The target is a peptidase propeptide domain-containing protein from Methylophaga.

Target sequence: MKTVNKITLAGLISLGLFSVAHADDDHREMQQKIDQFDLISTEEAVKIAQDNKAGVVDDIDLEGNGQGYQYEIEIADSQGAEWDIYIDAKSGEIIKVKQDY

Starting binder, a nanobody numbered sequentially along its chain: QVQLVESGGGSVQAGGSLRLSCVASGDDFERFTAGWFRQAPGKEREGVAALIVGFDSTYYADSVKGRFTVSLDNAKNTVYLQMNSLKPEDTALYYCAARIRVLSGGPNSPKKKYWGQGTQVTVSA

A model of the two together, with the target as the first chain:
Amino acid sequence: MKTVNKITLAGLISLGLFSVAHADDDHREMQQKIDQFDLISTEEAVKIAQDNKAGVVDDIDLEGNGQGYQYEIEIADSQGAEWDIYIDAKSGEIIKVKQDY
Amino acid sequence: QVQLVESGGGSVQAGGSLRLSCVASGDDFERFTAGWFRQAPGKEREGVAALIVGFDSTYYADSVKGRFTVSLDNAKNTVYLQMNSLKPEDTALYYCAARIRVLSGGPNSPKKKYWGQGTQVTVSA
Repeated sequence: MKTVNKITLAGLISLGLFSVAHADDDHREMQQKIDQFDLISTEEAVKIAQDNKAGVVDDIDLEGNGQGYQYEIEIADSQGAEWDIYIDAKSGEIIKVKQDY
Repeated sequence: QVQLVESGGGSVQAGGSLRLSCVASGDDFERFTAGWFRQAPGKEREGVAALIVGFDSTYYADSVKGRFTVSLDNAKNTVYLQMNSLKPEDTALYYCAARIRVLSGGPNSPKKKYWGQGTQVTVSA
């Protein structure tokens, strides 16, 4: 076990900077596509998903599908299941609901 | 590889508070989500709280809304769950989880869900 009370500048930069930068970039790219293609917002997509499956949202992705974009929203319910809900990002129509293990 | 380690569990009387911590360590990684799950004896594991990194969006199970708060301290690679107004039904083994891409797996590595070992919370009447 290593003492964690002392963090070198190089170690801090490596852990924090890489982790934050990549995750922030992915979410910024998502917002850019929403704006560029006039897609429904993540808030709208989450509402649609949670109206279908009650639970805790634990992932949000925006994916291209050759014809446009779709949201993939993962919800962990109170029964031990996780659900993937696919939503057309332009219309808000649910494409499919899949139980994820 | 990345390891998640919970701490802060324990026993408390109803109405009390606890703060759980989950420290991530290991290889360089991107964190996309952070969250807490719990499993009570004889029940399925359920989602408790989640945070989507970058959006600063938080989500809670209905049973804990207003009482629990999830947060992330990137500088410490630590996710917290502040639990207030605890009830006996909050008694469970609490797990932290995160969706992470390990950078050493290359640029096309998928996000994977990592789990901690769990920390016990016991709330007596």

Every structure and every effect described here was computed by a model, and none has been tested at the bench.

Round 1 made three replacements in the binder: R31->K in CDR1, F55->K in CDR2 and R99->Y in CDR3. The variant is thought to leave this binder far less able to bind the target, so the starting design stayed the incumbent. R99 had been the busiest residue, with salt bridges to the target's D58, D59 and E74 and a side-chain hydrogen bond to the backbone of D58. F55 packed against target H27, M30 and T42, while R31 only grazed S19 and A23. The model found no credible placement for the variant, so there are no new contacts to compare. Tyrosine can't replace arginine's positive charge among those acids, which may be part of the problem, but the three changes can't be separated.

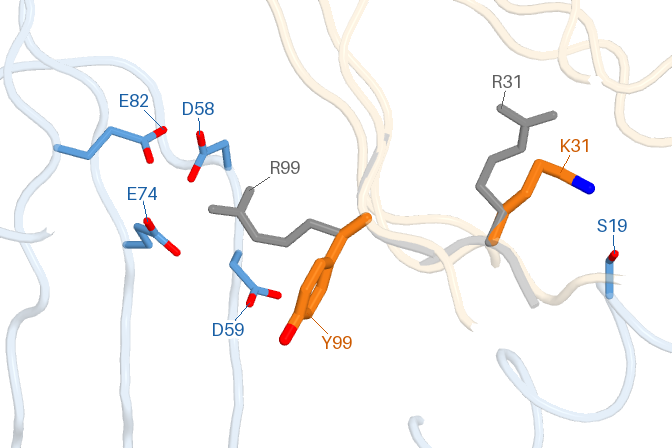
R99->Y and R31->K laid onto the earlier pose, old side chains gray and new ones orange, with target residues including D58, D59 and E74 in blue. These views use one predicted model apiece and draw its polar contacts as dashes; a bond that most other predictions lack is treated as absent in the text.

Round 2 paired T33->M in CDR1 with G54->V in CDR2. Following these replacements, the target is predicted to be bound better than by the incumbent, and both were carried forward. T33 had sat at the fringe of target D58 and D59; M33 packed against D58. G54 had made only loose contact with D24 and H27, whereas V54 packed on D26 and H27. The likely reason is simply more side chain to bury at two thinly filled spots, though the round doesn't say which one mattered more.

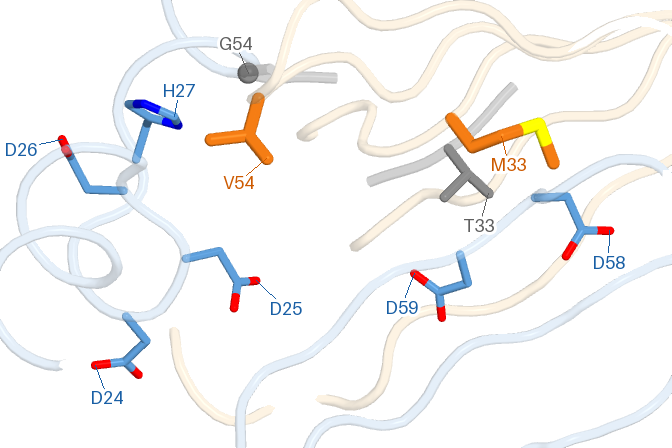
G54->V and T33->M, with target residues including D26, H27, D58 and D59.

Round 3 tried E30->V in CDR1 and Y59->H in CDR2. Together they are predicted to be unfavorable for binding, and the incumbent was kept. E30 had packed on target H22 and hydrogen-bonded to it; V30 held no lasting contact. Y59 had packed on V46, V56 and V57, and H59 kept only V46 and V57. The pose shifted, and R99 picked up packing on D58. Valine has no polar group to offer H22, which plausibly accounts for some of the loss.

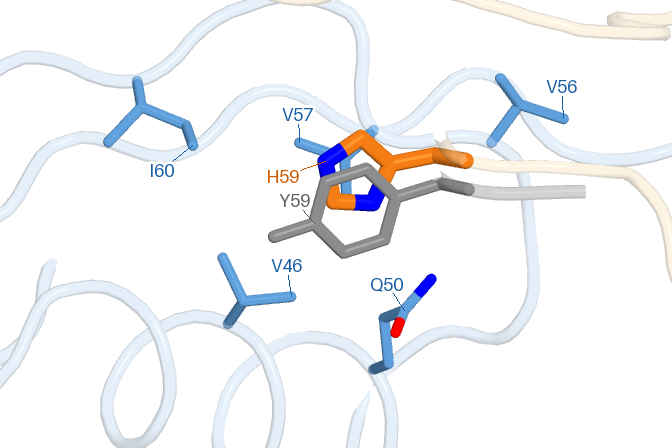
Y59->H, with target residues including V46, V56 and V57.

Round 4 combined D27->N in CDR1, Y59->D in CDR2 and R99->T in CDR3. The variant is thought to leave this binder far less able to bind the target, so nothing was carried forward. D27 had no settled contact to lose. Y59 lay on the target's valines, V46, V56 and V57, and R99 had salt bridges to D58, D59, E74 and E82. The model couldn't dock the variant convincingly. A charged aspartate suits a valine patch poorly, and threonine carries no charge to pair with the acids, so either change could have contributed.

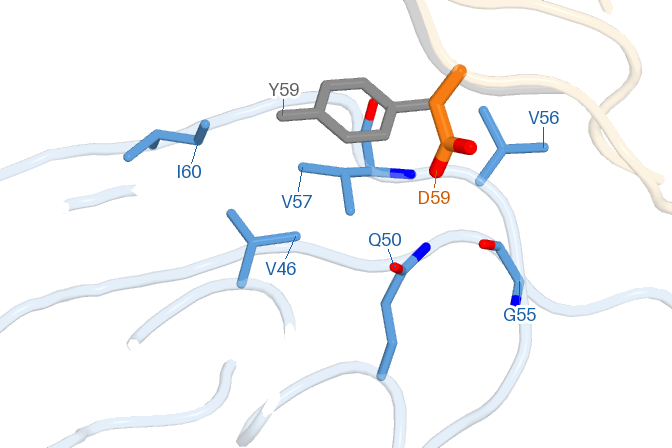
Y59->D laid onto the earlier pose, with target residues including V46, V56 and V57.

Round 5 made two replacements, D28->I in CDR1 and K113->Q in CDR3. Following them, the target is predicted to be bound far worse than by the incumbent, which stayed in place. D28 had only brushed target I13 and F18. K113 had formed salt bridges with D58 and E82, which a neutral glutamine can't do. That is a reasonable suspect, but the variant had no trustworthy pose, and D28->I was never tested apart from it.

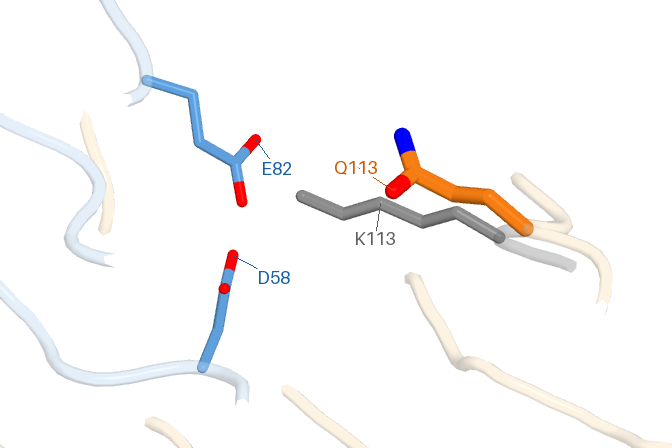
K113->Q laid onto the earlier pose, with target residues D58 and E82.

Round 6 brought F29->V and M33->K in CDR1 together with A50->K in CDR2. The set is predicted to be strongly unfavorable for binding, and the incumbent was retained. F29 had lightly touched target F18 and S19, while M33 and A50 both packed on D58. No reliable complex came out of the model. New lysines beside an aspartate might sound attractive, so charge alone doesn't explain this one, and the missing pose leaves the cause open.

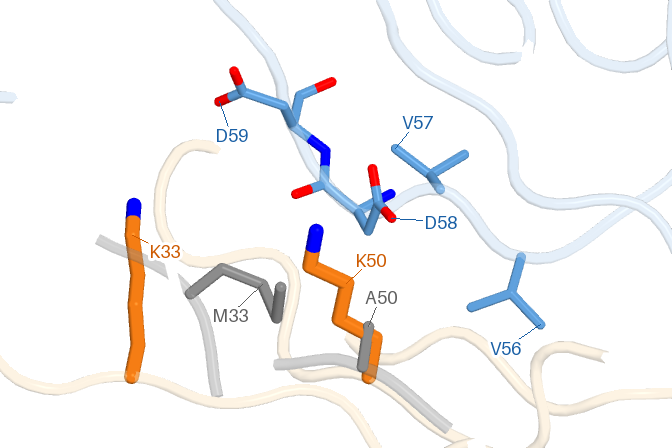
A50->K and M33->K laid onto the earlier pose, with target residues including D58 and D59.

Round 7 changed F29->R in CDR1, and V54->G and F55->S in CDR2. The variant is thought to leave this binder far less able to bind the target, so the incumbent stood. R29 came near H22 instead of F18 and S19. G54 fell back to loose contact with D24 and H27, losing V54's packing on D26. F55 had covered H27, M30, T42 and I60; S55 kept only H27. After a shift in pose, F32 packed on D26 and V53 on A23, but I52 let go of I60. The smaller CDR2 side chains probably gave up too much buried surface.

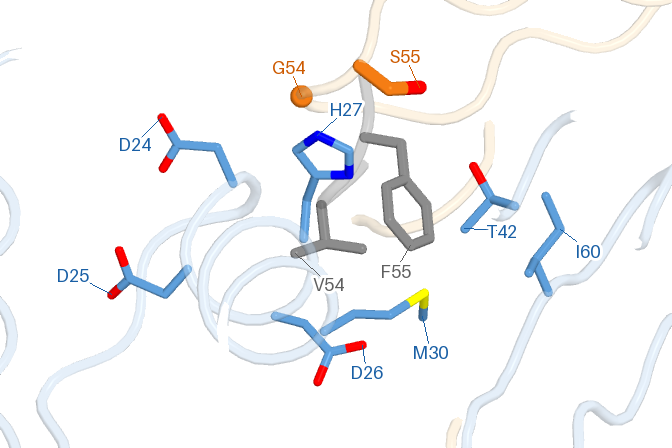
F55->S and V54->G, with target residues including D26, H27, M30, T42 and I60.

Round 8 tested M33->R in CDR1, I52->E in CDR2 and L103->S in CDR3. Following these replacements, the target is predicted to be bound far worse than by the incumbent, and none was kept. M33 had packed on target D58, I52 on D58 and I60, and L103 had no lasting contact. The variant gave no dependable pose. E52 would put a negative charge where the target already has D58, a likely source of repulsion, although the other two changes may have mattered as well.

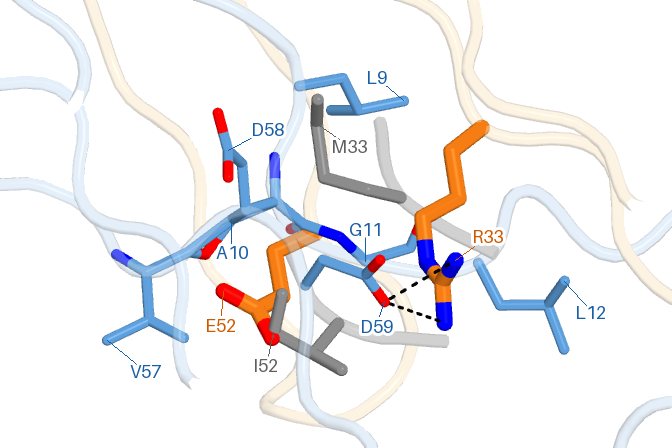
I52->E and M33->R, with target residues including V57, D58 and D59.

Round 9 made two conservative replacements, V54->L in CDR2 and K111->R in CDR3. The pair is predicted to be neutral for binding, so the incumbent was left unchanged. L54 kept V54's packing on target D26 and H27 and added A23. R111 held the salt bridges K111 had made with D59 and D61, and also packed on D61. The pose moved a little, with I52 gaining D59. Greasy stayed greasy and positive stayed positive, which fits the flat result.

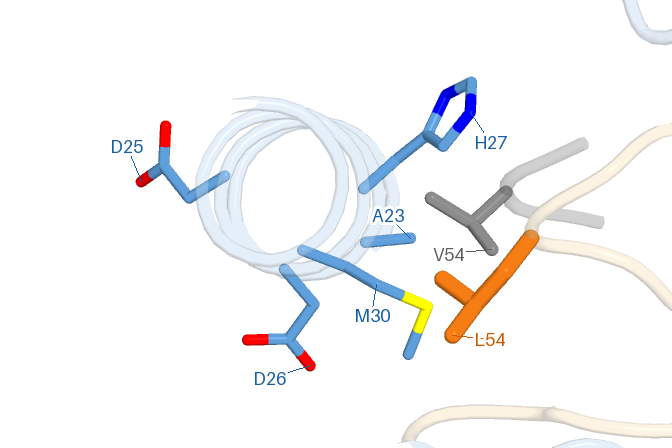
V54->L, with target residues including A23, D26 and H27.

Round 10 put F55->L and T58->A into CDR2. The variant is thought to leave this binder better able to bind the target, and both replacements were carried forward. On its face L55 did less, packing on T42 and I60 where F55 had also reached H27 and M30. Position 58 touched nothing before or after. But the pose shifted: V54 packed on M30 and its backbone hydrogen-bonded to H27, while I52 swapped I60 for V57. Perhaps the smaller leucine let the loop settle closer, but that's a guess.

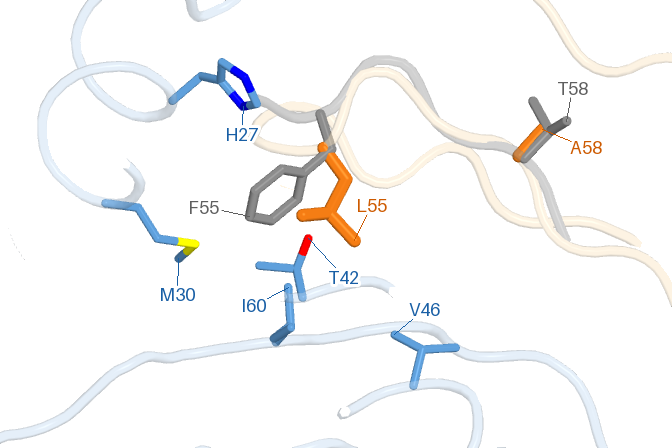
F55->L and T58->A, with target residues including H27, M30, T42 and I60.

Round 11 combined L55->I and Y59->E in CDR2 with R99->Y in CDR3. Following these, the target is predicted to be bound far worse than by the incumbent, which was kept. L55 had packed on T42 and I60, Y59 on V46 and V57, and R99 had bridged D58, E74 and E82. The model offered no believable pose. Removing a positive charge and adding a negative one both look unhelpful against so acidic a target, but L55->I came along too.

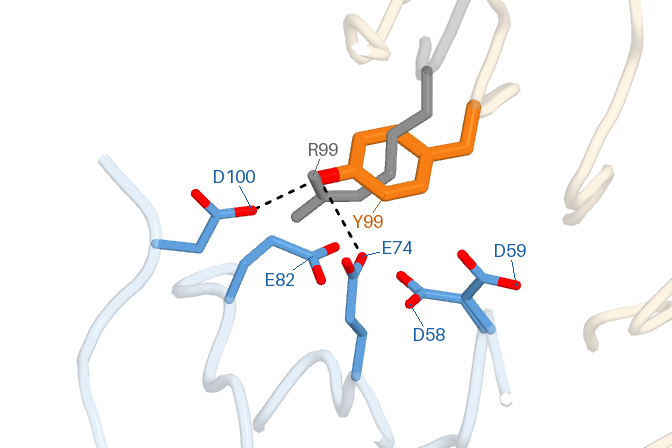
R99->Y, with target residues including D58, D59, E74 and E82.

Round 12 tried F32->W in CDR1 and R99->I in CDR3. Together they are predicted to be strongly unfavorable for binding, and neither was adopted. W32 actually gained a good deal: packing on target D26 and M30, a hydrogen bond to D59 and another to the backbone of I60. I99 still packed on D59 but lost R99's salt bridges and its hydrogen bond to the D58 backbone. V54 also lost D26 as the pose shifted. The lost charge pairing probably outweighed the tryptophan's new contacts.

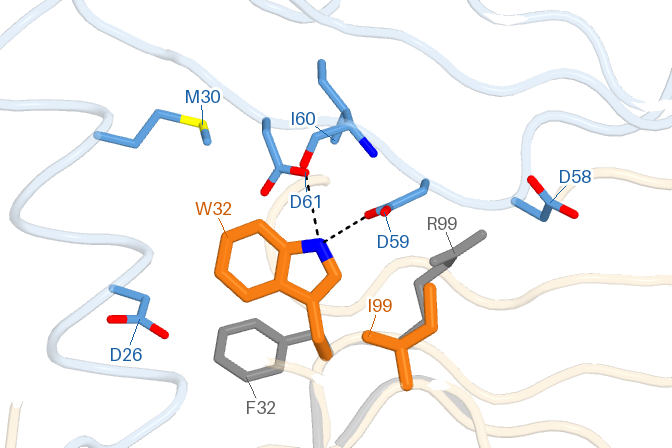
R99->I and F32->W, with the old binder laid onto the new pose and target residues including D26, D58, D59 and I60.

Round 13 made L55->A in CDR2 and R99->Q in CDR3. The variant is thought to leave this binder less able to bind the target, so the incumbent remained. A55 merely skimmed H27 and I60. Q99 stayed near D58, D59 and E74 without a firm contact, as might be expected of a polar side chain with no charge. The shifted pose did bring F37 onto D58, and both I52 and Y59 onto I60, evidently without making up the difference.

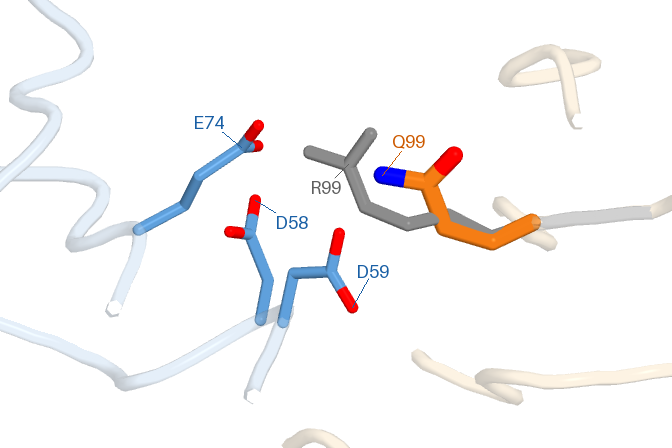
R99->Q, with the old binder laid onto the new pose and target residues D58, D59 and E74.

Round 14 replaced L55->M and Y59->L in CDR2 and R99->K in CDR3. Following these replacements, the target is predicted to be bound far worse than by the incumbent, which carried on. M55 reached more of the target, packing on T42, E43, V46 and I60. L59 kept V57 but not V46. K99 bridged D59 and E74, yet lost D58 and E82. In the new pose D56 packed on H27, while E46 lost S78 and A50 lost D58. Keeping the charge at position 99 wasn't enough here, possibly because lysine covered fewer of the acids.

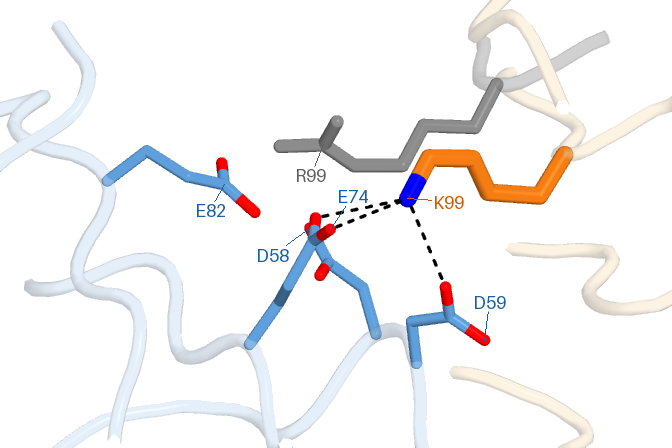
R99->K, with target residues D58, D59, E74 and E82.

Round 15 returned position 55 to phenylalanine, L55->F, alongside D56->L, both in CDR2. The pair is predicted to be unfavorable for binding, and the incumbent was kept. F55 regained H27 and M30 while holding T42 and I60, and L56 packed on I7, where D56 had touched nothing. Against that, V54 lost M30 and its backbone hydrogen bond to H27, though it gained A23, and I52 traded V57 for I60. More greasy contact at 55 and 56 evidently didn't pay for the disturbance next door.

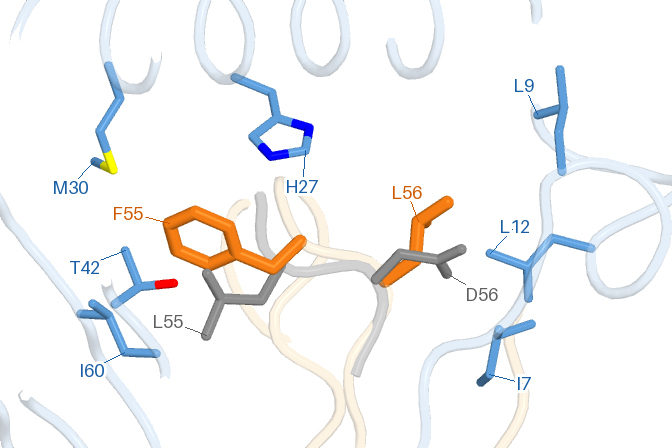
L55->F and D56->L, with the old binder laid onto the new pose and target residues including I7, H27, M30, T42 and I60.

Round 16 combined F32->K in CDR1, S57->R in CDR2 and G105->E in CDR3. The variant is thought to leave this binder better able to bind the target, and all three were carried forward. F32 had only brushed D26; K32 formed a salt bridge with it. S57 had been idle, but R57 bridged and packed on E43 and hydrogen-bonded to T42. E30 also hydrogen-bonded to H22. E105, like G105, touched nothing. Two new positive charges facing acids are the likely benefit, though their shares are unknown.

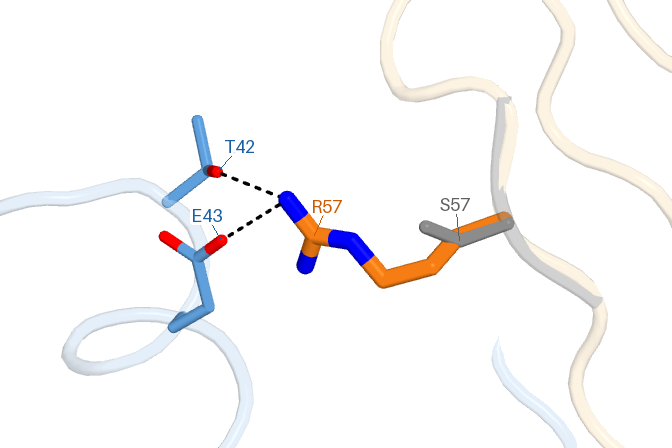
S57->R, with the old binder laid onto the new pose and target residues T42 and E43.

Round 17 tested Y59->R in CDR2 with R99->L and L103->I in CDR3. Following these, the target is predicted to be bound far worse than by the incumbent, which held its place. Y59 had packed on V46 and V57, L103 on F18, and R99 had bridged D58, D59, E74 and E82. No plausible pose emerged. Leucine can't form any of those salt bridges, a probable factor, but not one this round isolates.

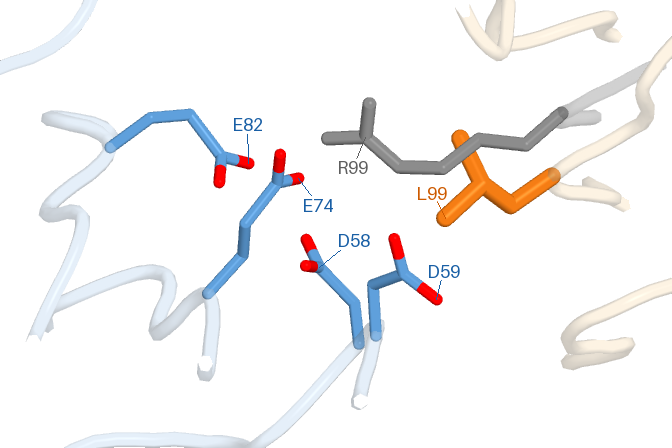
R99->L, with target residues D58, D59, E74 and E82.

Round 18 made V54->Y and R57->N, both in CDR2. Together they are predicted to be unfavorable for binding, so neither was kept. Y54 still packed on D26, H27 and M30 and gained a hydrogen bond to the backbone of I60, but V54's backbone bond to H27 was gone. N57 held nothing, losing E43 and T42. Y59 gained I60, while E30 lost its hydrogen bond to H22, I52 lost V57 and L55 lost T42. Asparagine has no charge to pair with E43, which probably hurt.

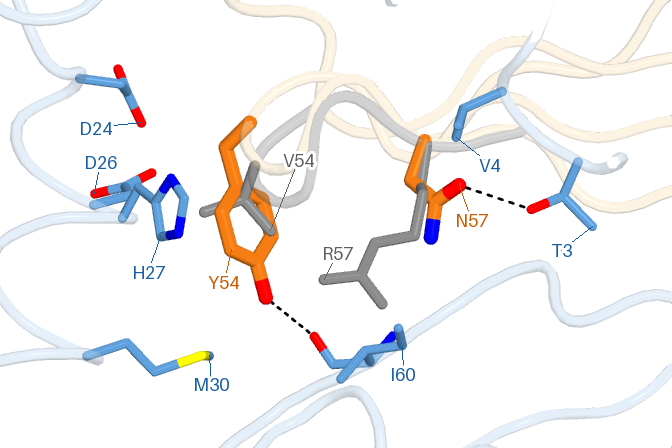
V54->Y and R57->N, with the old binder laid onto the new pose and target residues including D26, H27, M30 and I60.

The overall best is therefore the round 16 design, predicted to bind far better than the starting binder. It carries F32->K, T33->M, G54->V, F55->L, S57->R, T58->A and G105->E.

Final binder: QVQLVESGGGSVQAGGSLRLSCVASGDDFERKMAGWFRQAPGKEREGVAALIVVLDRAYYADSVKGRFTVSLDNAKNTVYLQMNSLKPEDTALYYCAARIRVLSEGPNSPKKKYWGQGTQVTVSA

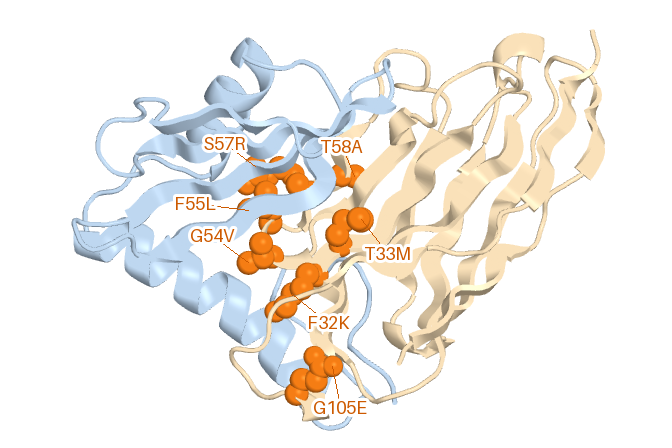
The whole final complex, target in pale blue and binder in pale orange, with the side chains that differ from the start as orange spheres.

So what does this target seem to want? Above all, positive charge against its acids. The predictions favor arginine at 99, facing D58, D59, E74 and E82: all seven variants that replaced it fared worse, even the one with lysine, though each carried other changes. K113 looks worth keeping for D58 and E82, and position 111 seems to accept lysine or arginine opposite D59 and D61. K32 for D26 and R57 for E43 came in together, so treat them as a promising pair.

The rest is snug, mostly greasy packing. Methionine at 33 and valine at 54 arrived together, and leucine at 54 looked equally acceptable. At 55 leucine is the favored choice; phenylalanine, isoleucine, methionine, alanine, serine and lysine all appeared in weaker variants, always in company. Keep Y59 over V46 and V57, since none of its five substitutes appeared in a better design, and keep E30 near H22.

I'd avoid negative charge at 52 or 59, uncharged residues at 99, and lysine or arginine at 33 despite the nearby D58. And don't simply count contacts: several variants gained some and were still predicted to bind worse.